The target here is a bacterial DUF4397 domain-containing protein, and the binder is a nanobody (a single-domain VHH). Every pose and every binding effect below was computed from modelled structures, not measured, so read each one as a prediction.

Target sequence: MTITQIKVTKADNELFLIASTARGSSELLHYKSGGNKPVDVTIYPSVILAPGTYSLTMVGVNWGGPSAYEVIVTEDDTDTPYSGGSSSGSVGVDWTQTISINI

Starting design: QVQLVETGGGLVQAGGSLRLSCAASGNIFGAIIQGWYRQAPGKQRELVAAILVFGRPAYADSVQGRFTISRDNAKNAVYLQMNSLTPEDTAVYFCNALMPGPFDDDKAYEYWGQGTQVTVSS

Predicted starting complex, target first:
């Protein structure tokens, strides 16, 4: 799937977006929520990444309380949401999602 | 297969410093994120510090400014420098690595060390 846009709408508390190949990885986004404001971050991966196939890994980190993450990936004008989180309040990585993307 | 081994724990007086080391054996190349967790008596294990391959480190608020995570790729090792220690830092410290899954797998895989005890006396 050829990706045109990645939008983050939830990142409570911290979210990493990482693009990887067999030869290495690149950070697309490192976002830490500042509190009670809505998250509205958009990135255009083709500005950052050369054409090719990548593994996109989404990592959510919770520092306390409930967590929530939402990443919307746009392919050919079709939006696919990826979401996660927990009500448990465990401190650490509590969400991972990996997908294959083309740029 | 990845194995992680922590060293550098011990007994230290309040205000002191320790440096923890986490050596990896096996193929750790491509790790997404590496980190240090701790578990104090009667508490849940919690993330203390995390580091990406080329990204910024992240820290729990309780250790910000006192602890520094670093990575030495040539030695296949991650370190936690702990300064200005207090008795509240007493815990078993575990290193952790998150590895990517195979293509078409929606998971990442965690690897844990056995832990090293840090005891801070008043």
């Amino acid at each position: 799937m050829t990706i045109t846009q990645i939008k983050v709408t939830k990142a409570d508390n911290e979210l990493f977006l990482i693009a990887s190949t067999a030869r290495g990885s690149s950070e697309l986004l490192h976002y830490k929520s500042g509190g009670n404001k809505p998250v509205d971050v958009t990135i255009y991966p083709s500005v950052i990444l050369a054409p090719g196939t990548y593994s996109l890994t989404m990592v959510g980190v919770n520092w306390g309380g409930p967590s929530a993450y939402e990443v919307i990936v746009t392919e050919d004008d079709t939006d696919t949401p990826y979401s996660g989180g927990s009500s448990s309040g465990s401190v650490g990585v509590d969400w991972t999602q990996t997908i294959s993307i083309n740029i | 297969q990845v194995q992680l081994v922590e060293t550098g724990g011990g007994l230290v007086q309040a205000g002191g410093s320790l440096r923890l080391s986490c050596a990896a054996s096996g193929n750790i190349f491509g790790a997404i994120i590496q980190g240090w967790y701790r578990q104090a008596p009667g508490k849940q294990r919690e993330l203390v510090a995390a580091i990406l391959v080329f990204g910024r480190p992240a820290y729990a608020d309780s250790v910000q400014g006192r602890f520094t995570i670093s990575r030495d790729n040539a030695k296949n090792a991650v370190y936690l420098q702990m300064n200005s220690l207090t008795p509240e830092d007493t815990a078993v410290y575990f290193c952790n690595a998150l590895m990517p899954g195979p293509f078409d797998d929606d998971k990442a895989y965690e690897y844990w060390g056995q832990g090293t005890q840090v005891t801070v006396s008043s």

Numbering simply runs along each chain, so it won't match the usual antibody schemes.

In the starting model, the nanobody lay against a face of the target built mostly from strands. Its framework held one edge: Leu47 sat against the target's Trp63, Val91 and Gly92 and paired backbone to backbone with Val91, while Tyr37 rested on Gly92 and hydrogen-bonded to the backbone of Val93. In CDR1 and CDR2, Ile32, Ile33 and Leu52 covered a greasy patch around the target's Phe16 and Ile18, and Arg56 hydrogen-bonded to His30. In CDR3, Leu98 met Val59 and Thr96.

## F103Y

Phe103 is in CDR3, where it only grazed the target's Thr53 and Ser100. The replacement keeps the ring and adds a hydroxyl.

Predicted affinity for F103Y: no departure from the best design so far, which was still the starting design. Tyr103 made no lasting contact of its own. The side chain probably had too little to do here for one extra polar group to matter.

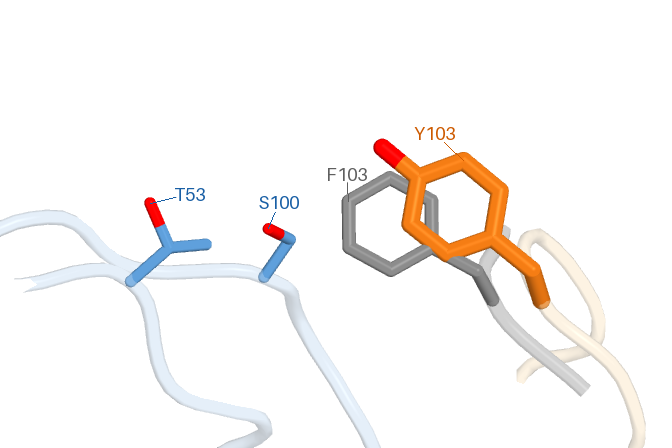
Close-up of F103Y, with the old side chain in gray, the new one in orange and the target's Thr53 and Ser100 in blue. Each close-up shows one of several predicted models, with close polar atoms joined by dashes; some don't hold up in repeat predictions, and the text doesn't count them.

## D105E

Asp105, also in CDR3, had only a glancing contact with the target's Thr98. Glutamate keeps the negative charge on a longer side chain.

As long as D105E was included, the binder was expected to track the best design so far closely, so the starting design stayed. Glu105 itself held nothing. Its neighbor Asp106 moved onto Ile99 and hydrogen-bonded to the backbone of Ser100, while Leu98 lost Thr96. Those shifts may have roughly cancelled out.

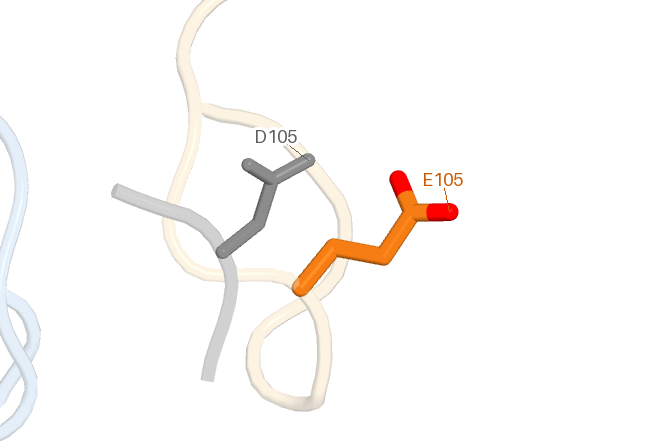
Close-up of D105E, with the old binder laid onto the new pose; no target residue is close enough to be drawn.

## R56Y

Arg56 in CDR2 lay against the target's His30 and hydrogen-bonded to it. Tyrosine swaps the positive charge for an aromatic ring.

For the binder in complex with the target, the R56Y variant was computed to be affinity-neutral, and the starting design was kept. Tyr56 still covered His30 but without the hydrogen bond. Phe54 picked up Glu27, and Leu52 let go of Ile18. An aromatic ring can plausibly stand in for arginine beside a histidine.

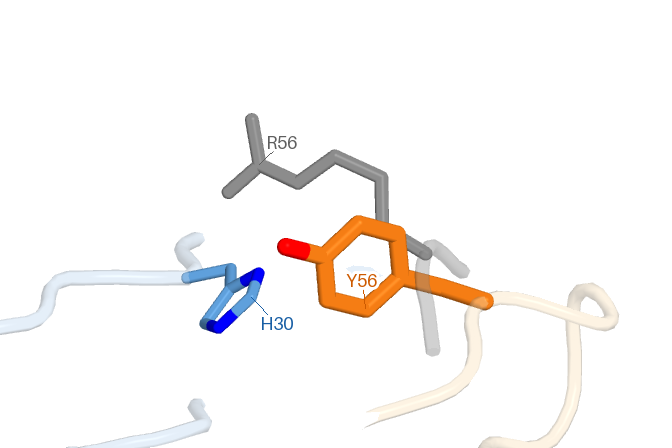
Close-up of R56Y beside the target's His30.

## I32S/Y59W/L98S

This variant carried three replacements. Ile32 in CDR1 covered the target's Ile18 and Thr57, Leu98 in CDR3 covered Val59 and Thr96, and Tyr59 in CDR2 lightly brushed Lys32 and Trp63.

Predicted affinity for I32S/Y59W/L98S: a decline from the best design so far, so it was dropped. The model gave no trustworthy placement for any of the new side chains. Two greasy residues had become small polar ones, which likely hurt, but the trio can't be split into separate effects.

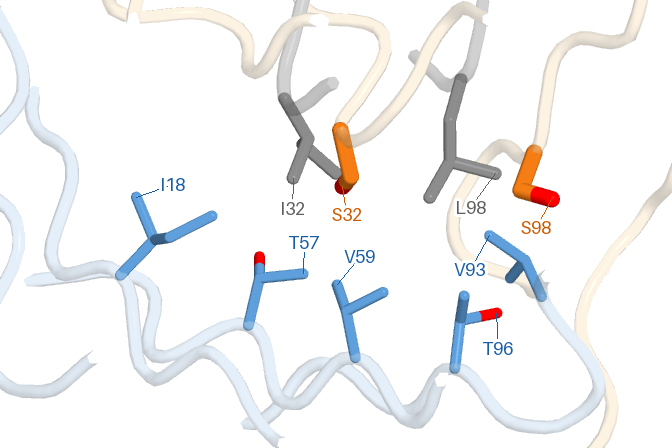
Close-up of I32S and L98S, with the target's Ile18, Thr57, Val59, Val93 and Thr96.

## L98K

This variant changed Leu98 alone, again starting from its contacts with the target's Val59 and Thr96.

As long as L98K was included, the binder was predicted to underperform the best design so far, and the starting design stayed. No reliable bound arrangement came out for Lys98. A charged side chain is probably a poor match for a spot where leucine had been resting on valine.

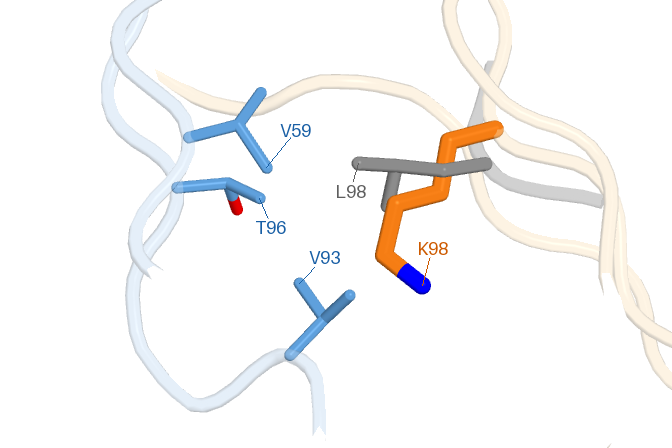
Close-up of L98K, with the target's Val59, Val93 and Thr96.

## I32L/A58V/L98Y

Three replacements again. Ile32 touched the target's Ile18 and Thr57, Leu98 touched Val59 and Thr96, and Ala58 in CDR2 came only lightly near Glu14 and Trp63.

For the binder in complex with the target, the I32L/A58V/L98Y variant was predicted to be affinity-reducing, so it was not carried forward. The new contacts could not be modelled with confidence. All three new residues are fairly greasy, so lost greasiness is not an obvious explanation, and the blame can't be assigned to one of them.

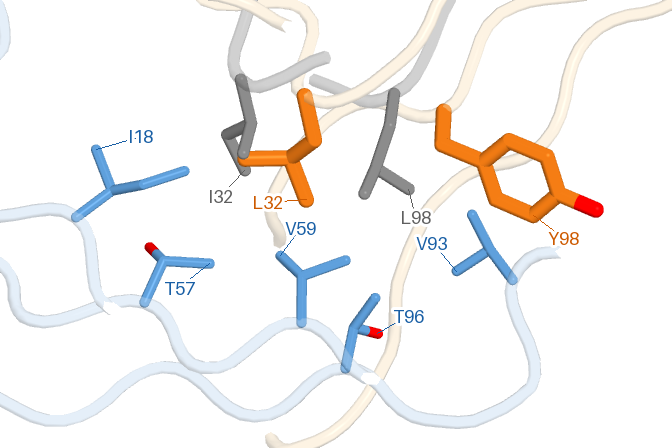
Close-up of I32L and L98Y, with the target's Ile18, Thr57, Val59, Val93 and Thr96.

## E110G

Glu110 sits late in CDR3 and had no lasting contact with the target. Glycine removes its side chain and charge.

Predicted affinity for E110G: a decline from the best design so far, which remained the starting design. The bound pose became uncertain, and the contacts don't explain why.

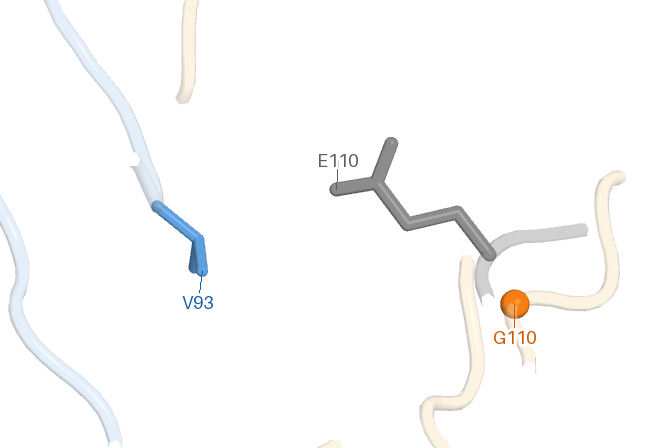
Close-up of E110G near the target's Val93.

## F54I

Phe54 in CDR2 just reached the target's Ser25. Isoleucine is smaller and not aromatic.

As long as F54I was included, the binder was expected to track the best design so far closely, so nothing changed hands. Ile54 settled against Glu27, Val53 reached Ser25, and Arg56 formed a salt bridge with Glu27. Even so, these gains did not add up to a predicted improvement, and the contacts don't say why.

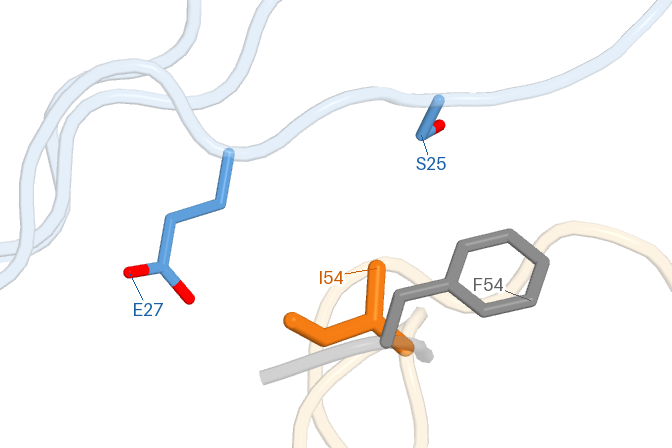
Close-up of F54I, with the target's Ser25 and Glu27.

## L52K

Leu52 in CDR2 lay on the target's Phe16 and Ile18, in the greasy patch.

For the binder in complex with the target, the L52K variant was predicted to be affinity-reducing, and the starting design stayed. Lys52 had no dependable modelled position. Putting a charge against phenylalanine and isoleucine is the likely problem.

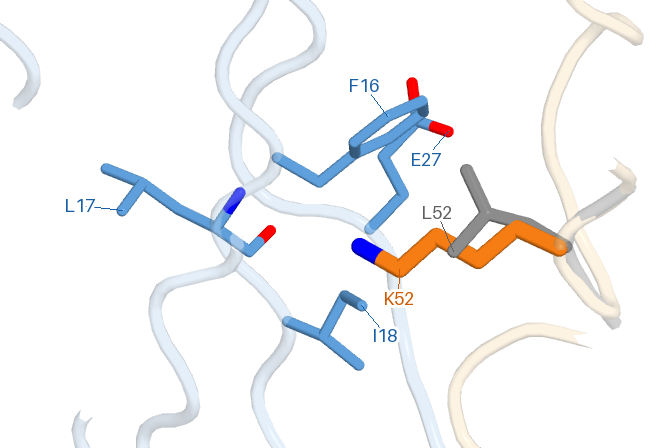
Close-up of L52K, with the variant laid onto the earlier design's pose and the target's Phe16, Leu17, Ile18 and Glu27 drawn.

## V53L

Val53, next door in CDR2, had no lasting contact with the target. Leucine is slightly larger and just as greasy.

Predicted affinity for V53L: an improvement over the best design so far, so V53L was carried forward. Leu53 now rested on Ser25, and Ile32 gained Val59. In exchange, Leu52 lost Ile18 and Arg56 lost its packing against His30. The extra size probably let residue 53 reach the target.

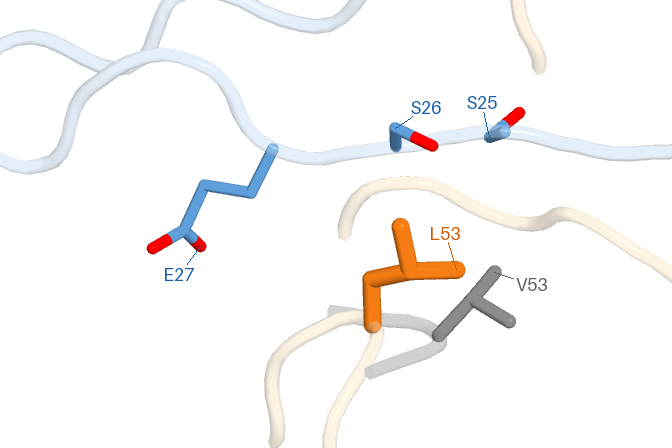
Close-up of V53L, with the target's Ser25, Ser26 and Glu27.

## D106S

With V53L in place, this variant turned to Asp106 in CDR3, which made slight contact with the target's Thr98. Serine is smaller and uncharged.

As long as D106S was included, the binder was predicted to outbind the best design so far, and it joined V53L. Residue 106 now paired backbone to backbone with Thr98. Leu98 gained Val93, Phe103 met the target's Tyr54, and the backbone of Ala108 hydrogen-bonded to Thr96. A smaller, neutral side chain may have let the loop sit closer.

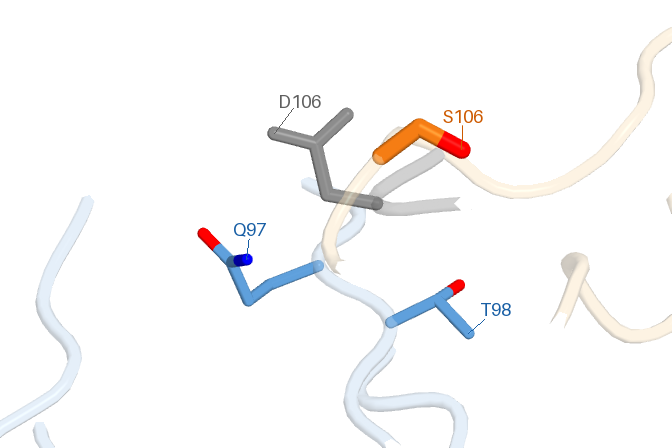
Close-up of D106S, with the target's Gln97 and Thr98.

## G101N

Gly101 in CDR3 has no side chain, and its backbone hydrogen-bonded to the target's Ser55 and Thr57.

For the binder in complex with the target, the G101N variant was predicted to be strongly affinity-reducing, so the V53L/D106S design stayed. No credible pose was recovered. Asparagine's added bulk probably didn't fit where the backbone had been so close to the target.

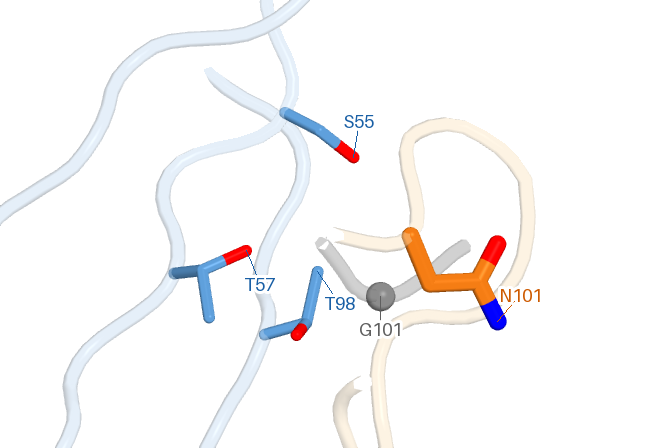
Close-up of G101N, with the target's Ser55, Thr57 and Thr98.

## D105P

Asp105 now skimmed the target's Gln97, Thr98, Ile99 and Ser100 without gripping any of them.

Predicted affinity for D105P: a large decline from the best design so far, which was unchanged. The model could not settle on a bound form. Proline removes the charge and is much more rigid; since D105E had been neutral, the change to proline itself looks like the likelier trouble.

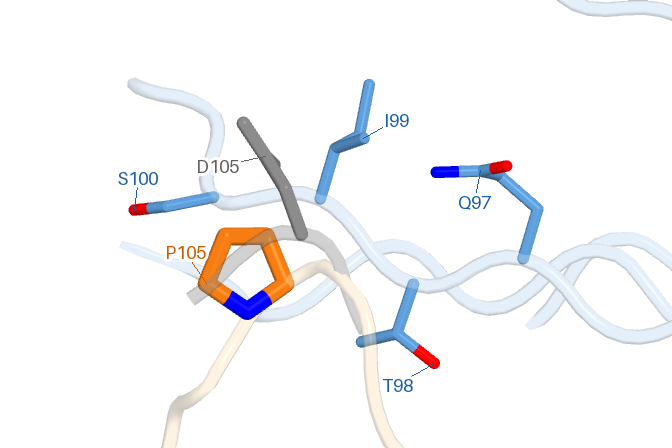
Close-up of D105P, with the target's Gln97, Thr98, Ile99 and Ser100.

## S106L

Ser106, carried forward earlier, was paired through its backbone with the target's Thr98. Leucine is bulkier and greasy.

As long as S106L was included, the binder was predicted to underperform the best design so far, so Ser106 stayed. Leu106 did cover Thr98, Ile99 and Ser100, and Leu53 regained Ser25. But the backbone pairing disappeared, along with Ile32 on Val59, Leu98 on Val93 and Pro100 on Ser20. The bulk likely cost more than its new contacts returned.

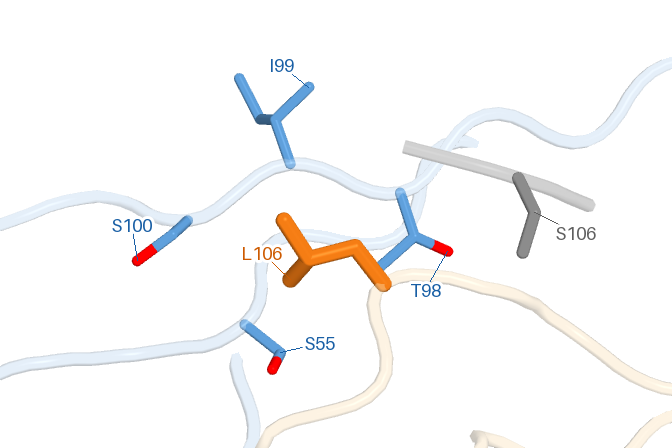
Close-up of S106L, with the old binder laid onto the new pose and the target's Ser55, Thr98, Ile99 and Ser100 drawn.

## R56I/A58I/L98I

Three replacements at once. Arg56 had a salt bridge with the target's Glu27 and a hydrogen bond to His30, Ala58 touched Trp63, and Leu98 covered Val59, Val93 and Thr96.

For the binder in complex with the target, the R56I/A58I/L98I variant was predicted to be affinity-enhancing, so all three were carried forward. Ile56 made no lasting contact, Ile58 covered Phe16 and Trp63, and Ile98 kept only Val93. Ile33 gained Val59, Leu53 sat on Ser25, and Gly101's backbone bond moved from Ser55 to Thr98. Ile32 lost Val59 and Pro100 lost Ser20. More greasy surface at 58 may have helped, but the three were never separated.

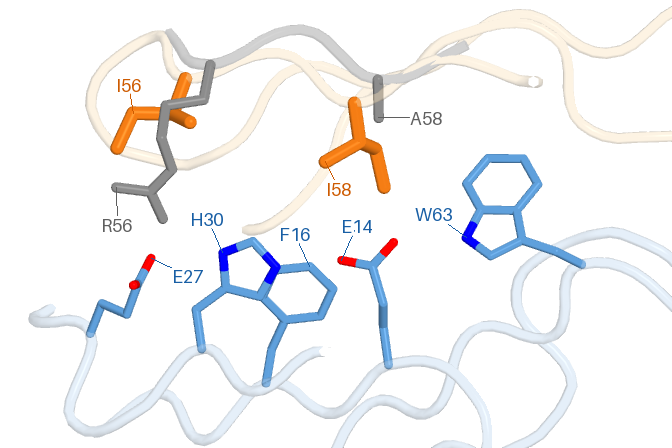
Close-up of A58I and R56I, with the target's Glu14, Phe16, Glu27, His30 and Trp63.

## F103L

Phe103 now lightly touched the target's Thr98. Leucine stays greasy but loses the ring.

Predicted affinity for F103L: a decline from the best design so far, so Phe103 stayed. Leu103 rested on Ser55, and Phe54 gained Glu27. However, Asp104 lost its contact with Ser100 and its hydrogen bond to that residue's backbone, and Asp105 lost its hydrogen bond to Gln97. Losing those polar contacts probably outweighed the gains.

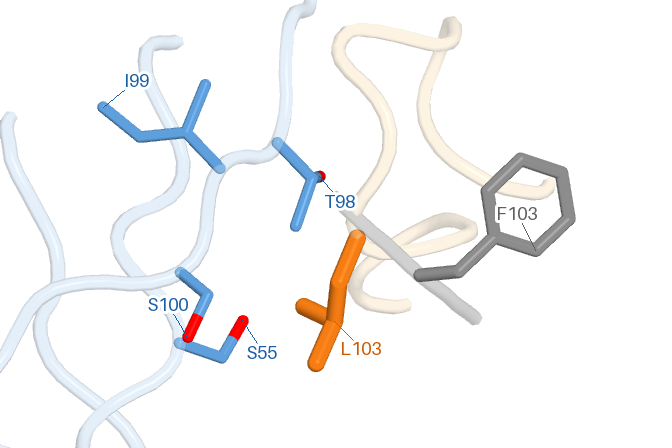
Close-up of F103L, with the target's Ser55, Thr98, Ile99 and Ser100.

## Where it ended up

The overall best was the starting design plus V53L, D106S and R56I/A58I/L98I, predicted to bind far better than the start.

Final design: QVQLVETGGGLVQAGGSLRLSCAASGNIFGAIIQGWYRQAPGKQRELVAAILLFGIPIYADSVQGRFTISRDNAKNAVYLQMNSLTPEDTAVYFCNAIMPGPFDDSKAYEYWGQGTQVTVSS

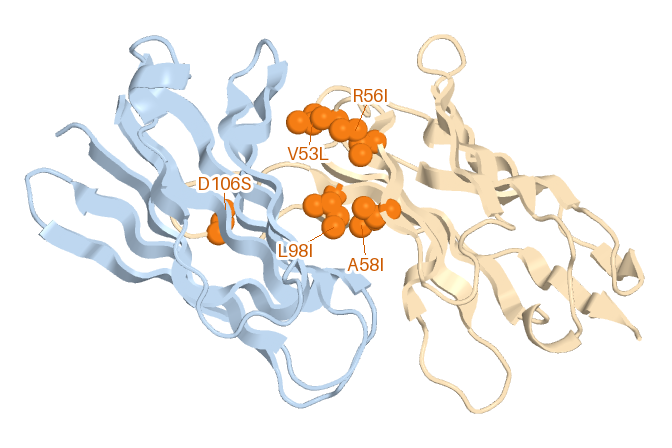
The whole final complex, with the target in pale blue, the binder in pale orange and the side chains that differ from the start as orange spheres.

## What this target wants from a binder

The predictions favor a greasy center with a closely fitted CDR3 beside it. Around the target's Phe16, Ile18 and Trp63, they favor leucine at 52 and 53 and, less certainly, isoleucine at 58, which was only tested alongside other changes. Lysine at 52 is one to avoid. At 98, keep an aliphatic residue: lysine alone was predicted to hurt, serine and tyrosine appeared only in losing combinations, and isoleucine only in a winning one. Position 56 looks tolerant, since tyrosine was neutral and isoleucine sat in a winning trio.

Along the target's strand from Thr96 to Ser100, CDR3 seems to need a close backbone fit. That favors glycine at 101, a small neutral serine at 106 rather than aspartate or leucine, and an acidic residue at 105, never proline. An aromatic residue looks safer than leucine at 103, although tyrosine and leucine were tried in different backgrounds. Keep Glu110 too, even though its contacts don't show why it matters. The framework contacts through Tyr37 and Leu47 ran from the first model to the last, but no variant tested them, so leaving them alone is the cautious choice.